# Editing a nanobody against a Bacillales NIPSNAP protein

The nanobody covers a patch of helices and neighbouring strands on its target, a NIPSNAP protein from Bacillales. Aromatic, aliphatic and charged side chains share this surface. All structures and binding effects here are model predictions, and experiments might show otherwise.

Target sequence: MIHELREYYVAPGKVAALHNQLEKLAMPLFKKHEIKVIGFWNTMIGENSNLIYICEFKDLSHYEKAWKSFINDPEWINGKTEYEKEGPLTVRIVSSVITPTSYSPLQ

Starting nanobody: QLQLVESGGGLVQAGGSLRLSCTASGSTKVMGWFRQGPGKEREFVAVINWNNGFTYYVDSVKGRFTISRDNAKNTLYLQMNSLKSEDTAVYYCAALRNTAPLLFDYWGKGTRVTVSS

Numbering is sequential along each chain, without an antibody scheme. All edits are to the binder, and each variant is built from and compared with the current lead, initially the starting nanobody.

## Tyr56→His

Would you expect Tyr56→His to help this binder engage the target?

Prediction: No, engagement seems unaffected, and the current lead stays. Tyrosine rests against target Ile2 and Thr99. The smaller histidine keeps only the latter contact, apparently at little cost.

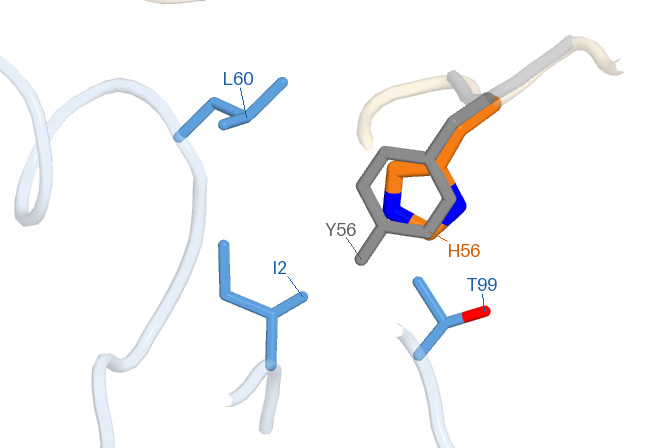
Tyr56→His, with the old side chain gray, the new one orange and target Ile2, Leu60 and Thr99 blue. Each close-up shows one of several predicted models, with close polar atoms joined by dashes; some don't hold up in repeat predictions, and the text doesn't count them.

## Asp105→Phe

Is Asp105→Phe, in the CDR3 loop, likely to make the binder stickier?

Prediction: Yes, likely stickier, and this becomes the current lead. Aspartate only grazes target Lys68, whereas phenylalanine lies against Tyr63 and Glu64 on a target helix, plausibly burying more surface. The binder shifts, bringing its Phe34, Phe44 and Phe54 against target Leu60, Asp59 and Thr99, respectively.

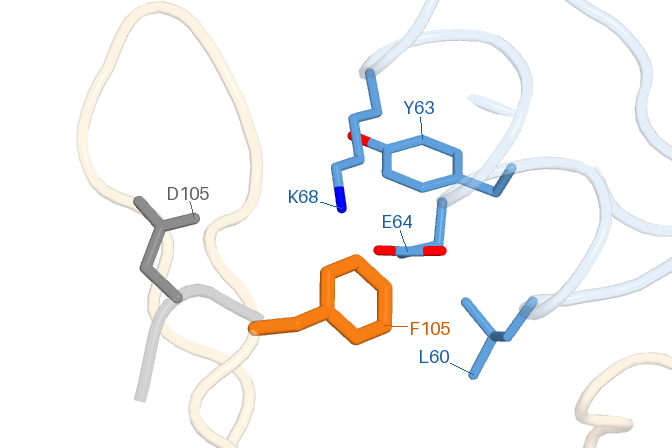
Asp105→Phe beside target Leu60, Tyr63, Glu64 and Lys68.

## Pro101→Phe

Assume Pro101→Phe is introduced in CDR3. Is binding predicted to drop?

Prediction: Yes, it is predicted to drop. Proline touches target Ile93 and makes a backbone hydrogen bond to target Arg6. Phenylalanine reaches target Arg6, Trp67 and Ile71, but the binder moves and its Phe34, Phe44 and Phe54 lose their new contacts, which may outweigh the gain.

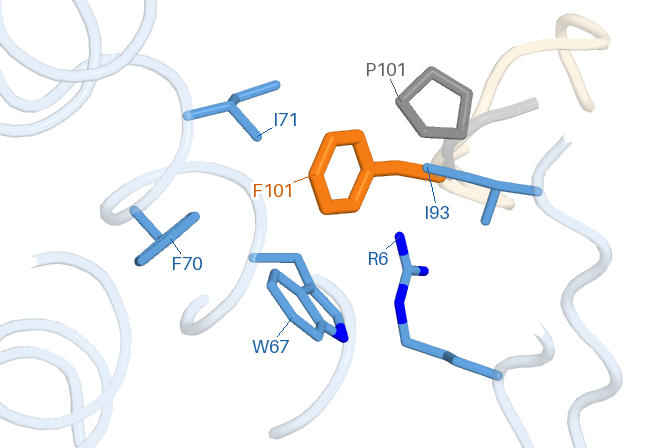
Pro101→Phe beside target Arg6, Trp67, Ile71 and Ile93.

## Leu96→Ile, Pro101→Leu, Phe105→Asp

Might Leu96→Ile, Pro101→Leu and Phe105→Asp make this a weaker binder?

Prediction: Yes, a weaker binder is expected. Binder position 96 lets go of target Leu60, and 105 of target Tyr63 and Glu64. In the shifted pose, binder Leu101 meets target Trp67 instead of Arg6 and Ile93. Undoing the helpful Phe105 probably contributes.

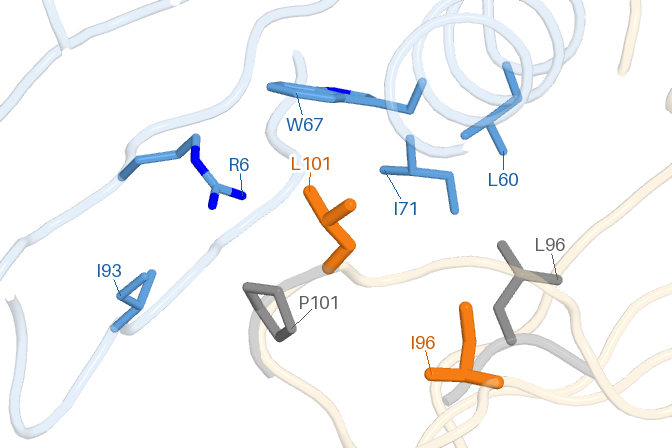
Pro101→Leu and Leu96→Ile with target Arg6, Leu60, Trp67 and Ile93.

## Phe54→Gln, Pro101→Ile, Phe105→Met

Pick the word for binding with Phe54→Gln, Pro101→Ile and Phe105→Met: stronger or weaker?

Prediction: Much weaker. The old residues touch target Thr99, Arg6, Ile93, Tyr63 and Glu64. Losing two aromatic rings may remove too much support, but the variant cannot be placed reliably, so its contacts offer no explanation.

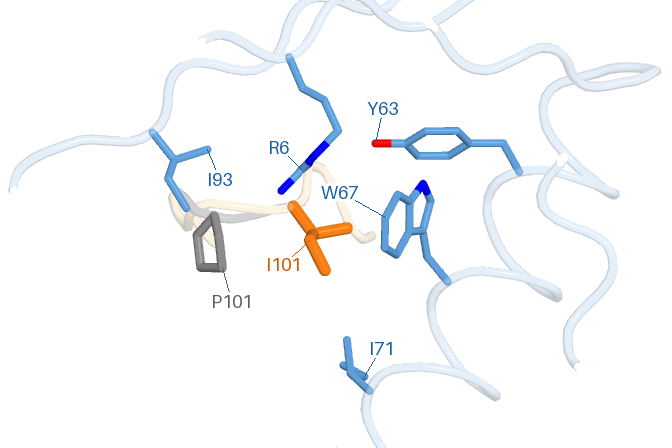
Pro101→Ile with target Arg6, Trp67, Ile71 and Ile93.

## Leu102→Asp

Can you order Leu102→Asp without worrying about losing binding?

Prediction: No, binding likely drops sharply. This CDR3 leucine sits against target Trp67 and Ile71, while the aspartate variant has no dependable pose. A carboxylate is costly to strip of water, and these hydrophobic partners probably offer little in return.

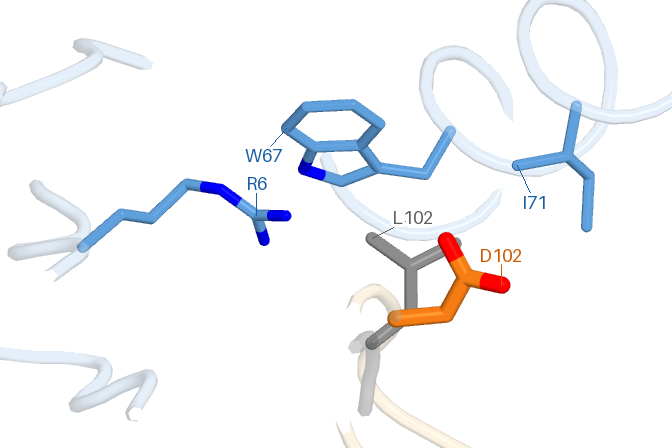
Leu102→Asp with target Arg6, Trp67 and Ile71.

## Thr99→Ser, Pro101→Phe, Phe105→Gly

Would you expect Thr99→Ser, Pro101→Phe and Phe105→Gly to help engagement?

Prediction: No, they should hinder it. Binder position 99 has no stable contact either way. Binder Phe101 spreads over target Arg6, Trp67, Phe70 and Ile71, but glycine has no side chain to cover target Tyr63 and Glu64. The pose shifts, and binder Phe34, Phe44 and Phe54 again lose contacts.

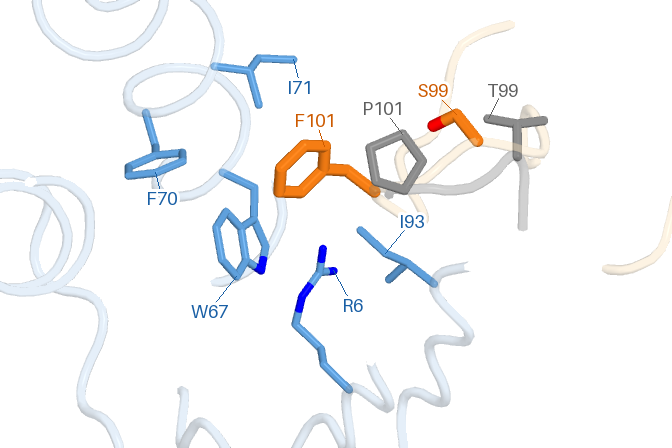
Pro101→Phe and Thr99→Ser with target Arg6, Trp67, Phe70 and Ile71.

## Phe105→His

Is Phe105→His likely to make the binder stickier?

Prediction: No, likely less sticky. Histidine gives up target Tyr63 and Glu64 without finding a lasting partner, and binder Phe34 and Leu96 slip off target Leu60. A smaller, more polar ring seems unable to hold the pose.

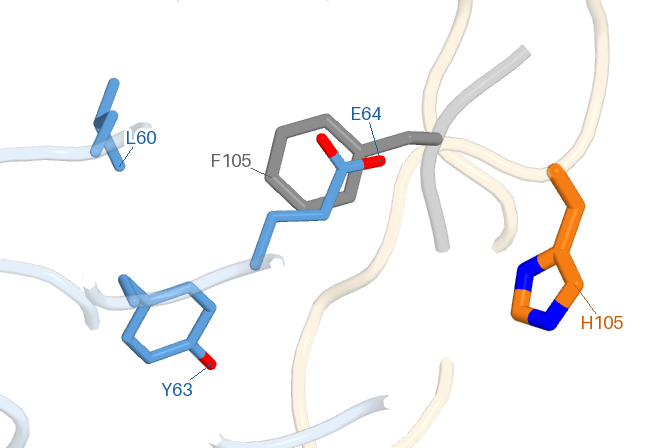
Phe105→His beside target Leu60, Tyr63 and Glu64.

## Asn98→Leu

Assume Asn98→Leu is introduced in CDR3. Is binding predicted to drop?

Prediction: No, it should stay level, and the edit is not kept. Asparagine hydrogen-bonds to the backbone of target Ser95, which leucine merely brushes. That bond may add little because water competes for it.

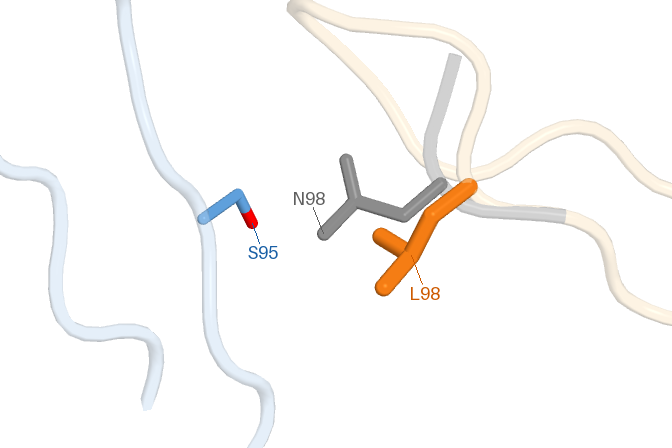
Asn98→Leu beside target Ser95.

## Phe54→Asn

Could you tell whether Phe54→Asn, in the CDR2 region, makes a weaker binder?

Prediction: Yes, it is modelled as weaker. The ring leans on Thr99 in a target loop, where asparagine makes no lasting contact, perhaps for lack of reach. Binder Phe44 and Leu96 also lose target Asp59 and Leu60.

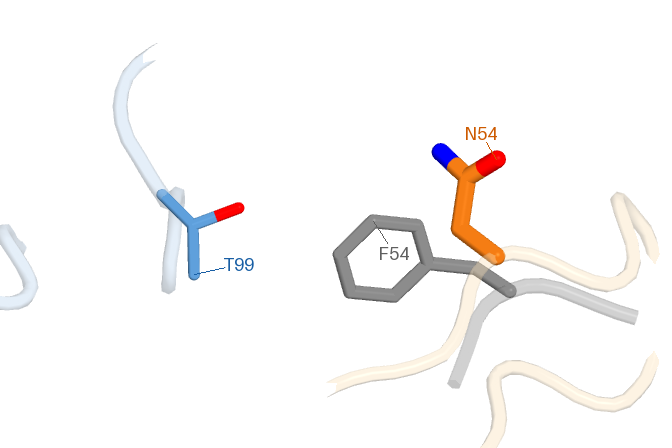
Phe54→Asn beside target Thr99.

## Phe105→Leu

Which word fits binding with Phe105→Leu: stronger or weaker?

Prediction: Weaker. Leucine leaves target Tyr63 and Glu64 and only skims Lys68 as the binder shifts. Hydrophobicity alone appears insufficient, suggesting that phenylalanine's broad, flat face matters.

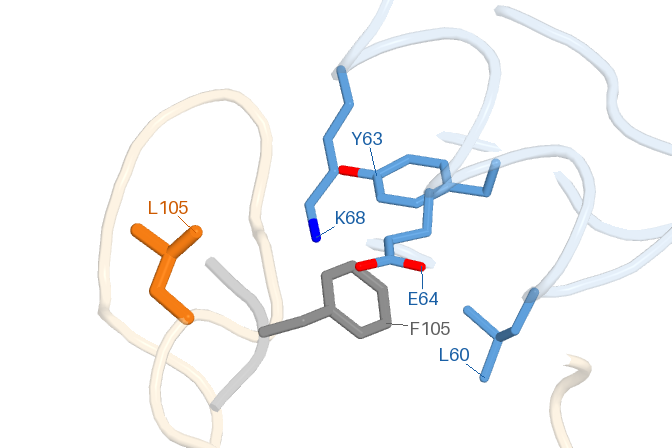
Phe105→Leu beside target Leu60, Tyr63, Glu64 and Lys68.

## Val30→Ala, Phe54→Tyr, Pro101→Phe

Can you order Val30→Ala, Phe54→Tyr and Pro101→Phe without worrying about losing binding?

Prediction: Yes, binding should improve greatly, and all three join Phe105 in the current lead. Binder Tyr54 replaces packing against target Thr99 with a hydrogen bond. Binder Phe101 keeps proline's links to target Arg6 and Ile93 and adds target Trp67, Phe70, Ile71 and Trp76, a hydrophobic cluster well suited to a ring. Binder position 30 has no stable contact before or after.

Pro101→Phe alone shifts the pose and lowers predicted binding, yet here the pose holds. One or both companion edits may let the ring settle in, but their contributions cannot be separated.

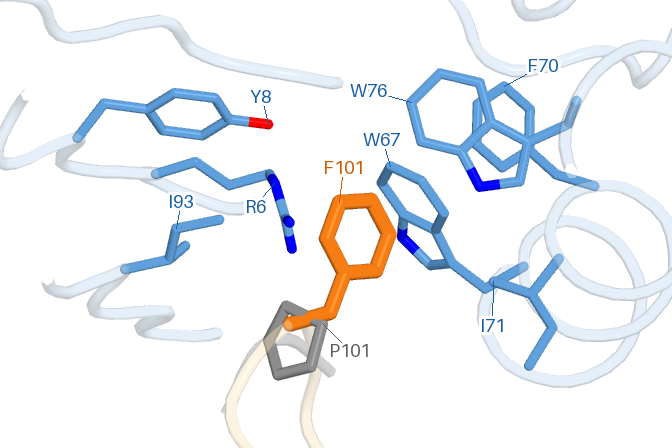
Pro101→Phe among target Arg6, Trp67, Phe70, Ile71, Trp76 and Ile93.

## Tyr54→Ser, Tyr56→Leu, Leu103→Ser

Would you expect Tyr54→Ser, Tyr56→Leu and Leu103→Ser to help engagement?

Prediction: No, they should hinder it severely. Binder Ser54 loses the hydrogen bond to target Thr99, and Leu56 only grazes target Ile2, Leu60 and Thr99. Binder Ser103 hydrogen-bonds to target Tyr63 and Ser95, which leucine hardly reaches, but binder Phe101 loses target Trp67 and Ile71. The new bonds apparently cannot repay the lost aromatic contacts.

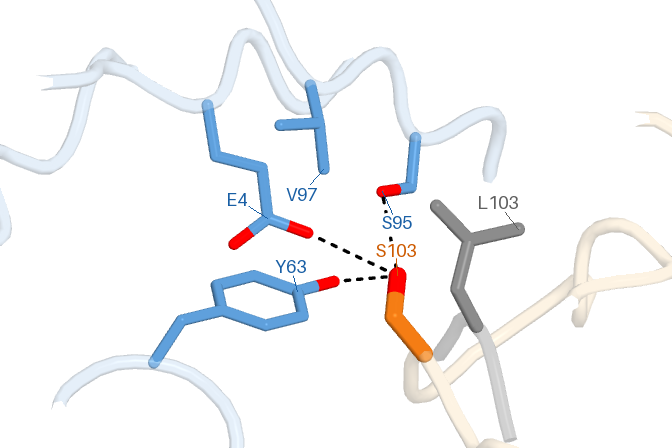
Leu103→Ser beside target Tyr63, Ser95 and Val97.

## Phe101→Ile, Leu102→Tyr, Phe105→Tyr

Are Phe101→Ile, Leu102→Tyr and Phe105→Tyr likely to make the binder stickier?

Prediction: No, likely far less sticky. Binder Ile101 retains only the backbone bond to target Arg6, and Tyr102 loses leucine's close fit against target Trp67 and Ile71. Binder Tyr105 still covers target Tyr63 and Glu64 and hydrogen-bonds to the target's Leu60 backbone, so the first two edits are likelier causes, though neither is isolated.

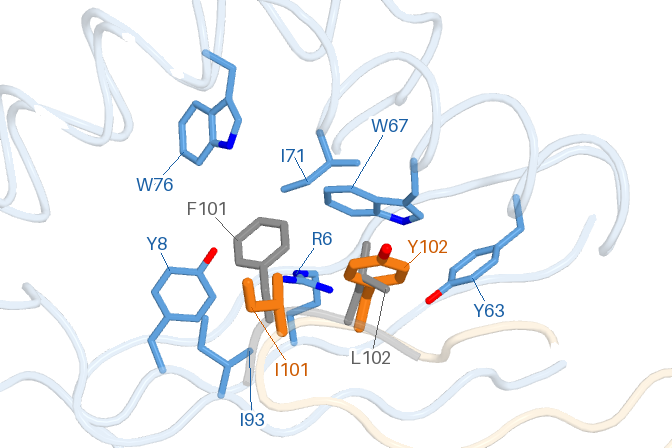
Phe101→Ile and Leu102→Tyr with target Arg6, Tyr63, Trp67 and Ile71.

## Thr28→Val, Tyr54→Phe, Phe101→Ile

Assume Thr28→Val, Tyr54→Phe and Phe101→Ile are introduced. Is binding predicted to drop?

Prediction: Yes, a drop is predicted. Binder position 28 has no lasting contact in either form. Without the hydroxyl, binder Phe54 just brushes target Thr99, while Ile101 keeps the backbone bond to target Arg6 but loses the hydrophobic cluster. Either loss could matter.

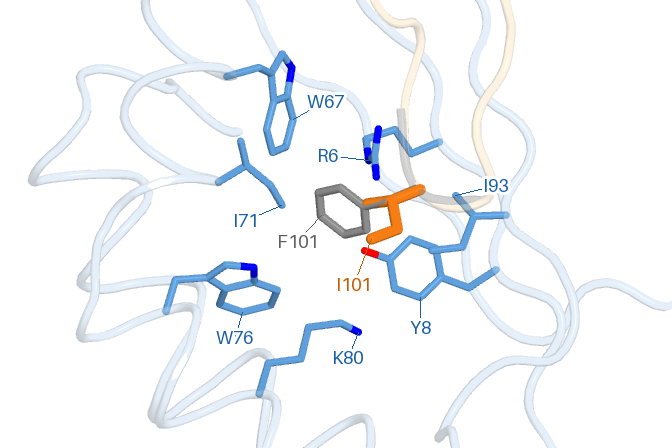
Phe101→Ile among target Arg6, Trp67, Ile71, Trp76 and Ile93.

## Tyr54→Phe, Leu96→Ile, Leu102→Pro

Might Tyr54→Phe, Leu96→Ile and Leu102→Pro make this a weaker binder?

Prediction: Yes, it is computed to be weaker. The hydrogen bond to target Thr99 disappears, and binder position 96 remains without a stable partner. Binder Pro102 keeps target Ile71 but loses Trp67. Proline may reshape the loop: backbone bonds form with target Ile93 and Ser95, while binder Phe101 loses target Phe70, Trp76 and its bond to Arg6.

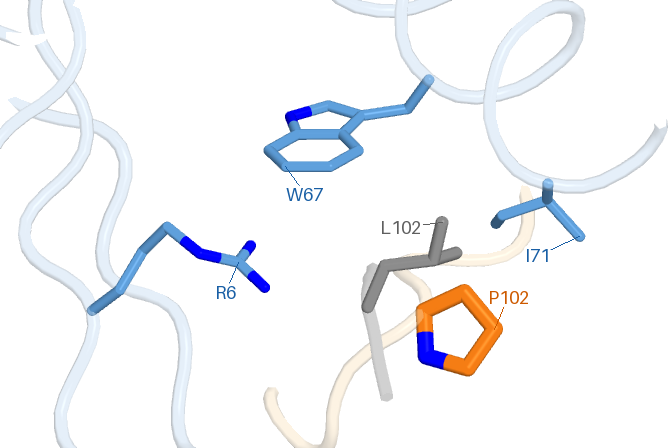
Leu102→Pro beside target Arg6, Trp67 and Ile71.

## Asn51→Ser, Tyr54→Phe, Phe105→Asp

Pick the word for binding with Asn51→Ser, Tyr54→Phe and Phe105→Asp: stronger or weaker?

Prediction: Much weaker. Binder position 51 has no consistent contact either way, and Phe54 cannot hydrogen-bond to target Thr99. Binder Asp105 abandons target Leu60, Tyr63 and Glu64 for a glancing touch on Lys68. The pose shifts and binder Phe101 loses target Trp76, suggesting that these contact sites depend on each other.

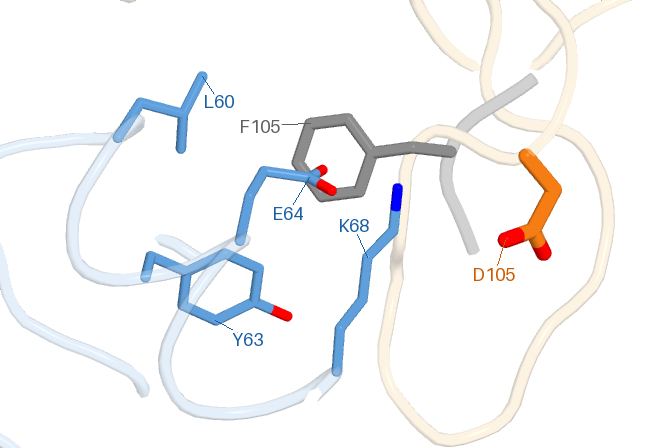
Phe105→Asp beside target Leu60, Tyr63, Glu64 and Lys68.

## What this target wants from a binder

The best design overall carries Val30→Ala, Phe54→Tyr, Pro101→Phe and Asp105→Phe. It is predicted to bind far better than the start, with moderate confidence in the modelled interface.

Final nanobody: QLQLVESGGGLVQAGGSLRLSCTASGSTKAMGWFRQGPGKEREFVAVINWNNGYTYYVDSVKGRFTISRDNAKNTLYLQMNSLKSEDTAVYYCAALRNTAFLLFFYWGKGTRVTVSS

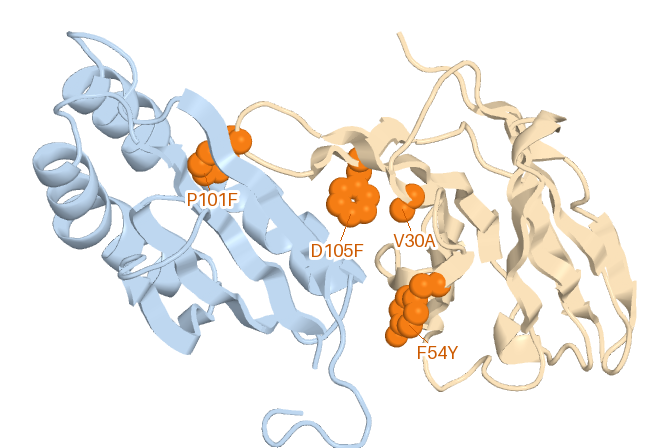
The final complex, with the target pale blue, the binder pale orange and side chains that differ from the start as orange spheres.

The predictions most clearly favor phenylalanine at binder position 105, against target Leu60, Tyr63 and Glu64. Aspartate, histidine and leucine each fare worse there. They also favor leucine at binder position 102, against target Trp67 and Ile71.

Phenylalanine at binder position 101 fills the target's hydrophobic cluster, but is favored only alongside Ala30 and Tyr54, the latter hydrogen-bonding to target Thr99. Binder Tyr56 covers target Ile2 and Thr99, though histidine is tolerated in the starting design.

Binder Phe34, Phe44 and Val47 surround target Leu60, binder Trp107 meets target Glu64, and binder Glu41 forms a salt bridge with target Lys65. No variant tests these positions.

The predictions argue against a negative charge at binder position 102 or 105, a small polar residue at 54, and trading aromatic packing for extra hydrogen bonds. They favor new contacts that leave the binder's main anchors seated.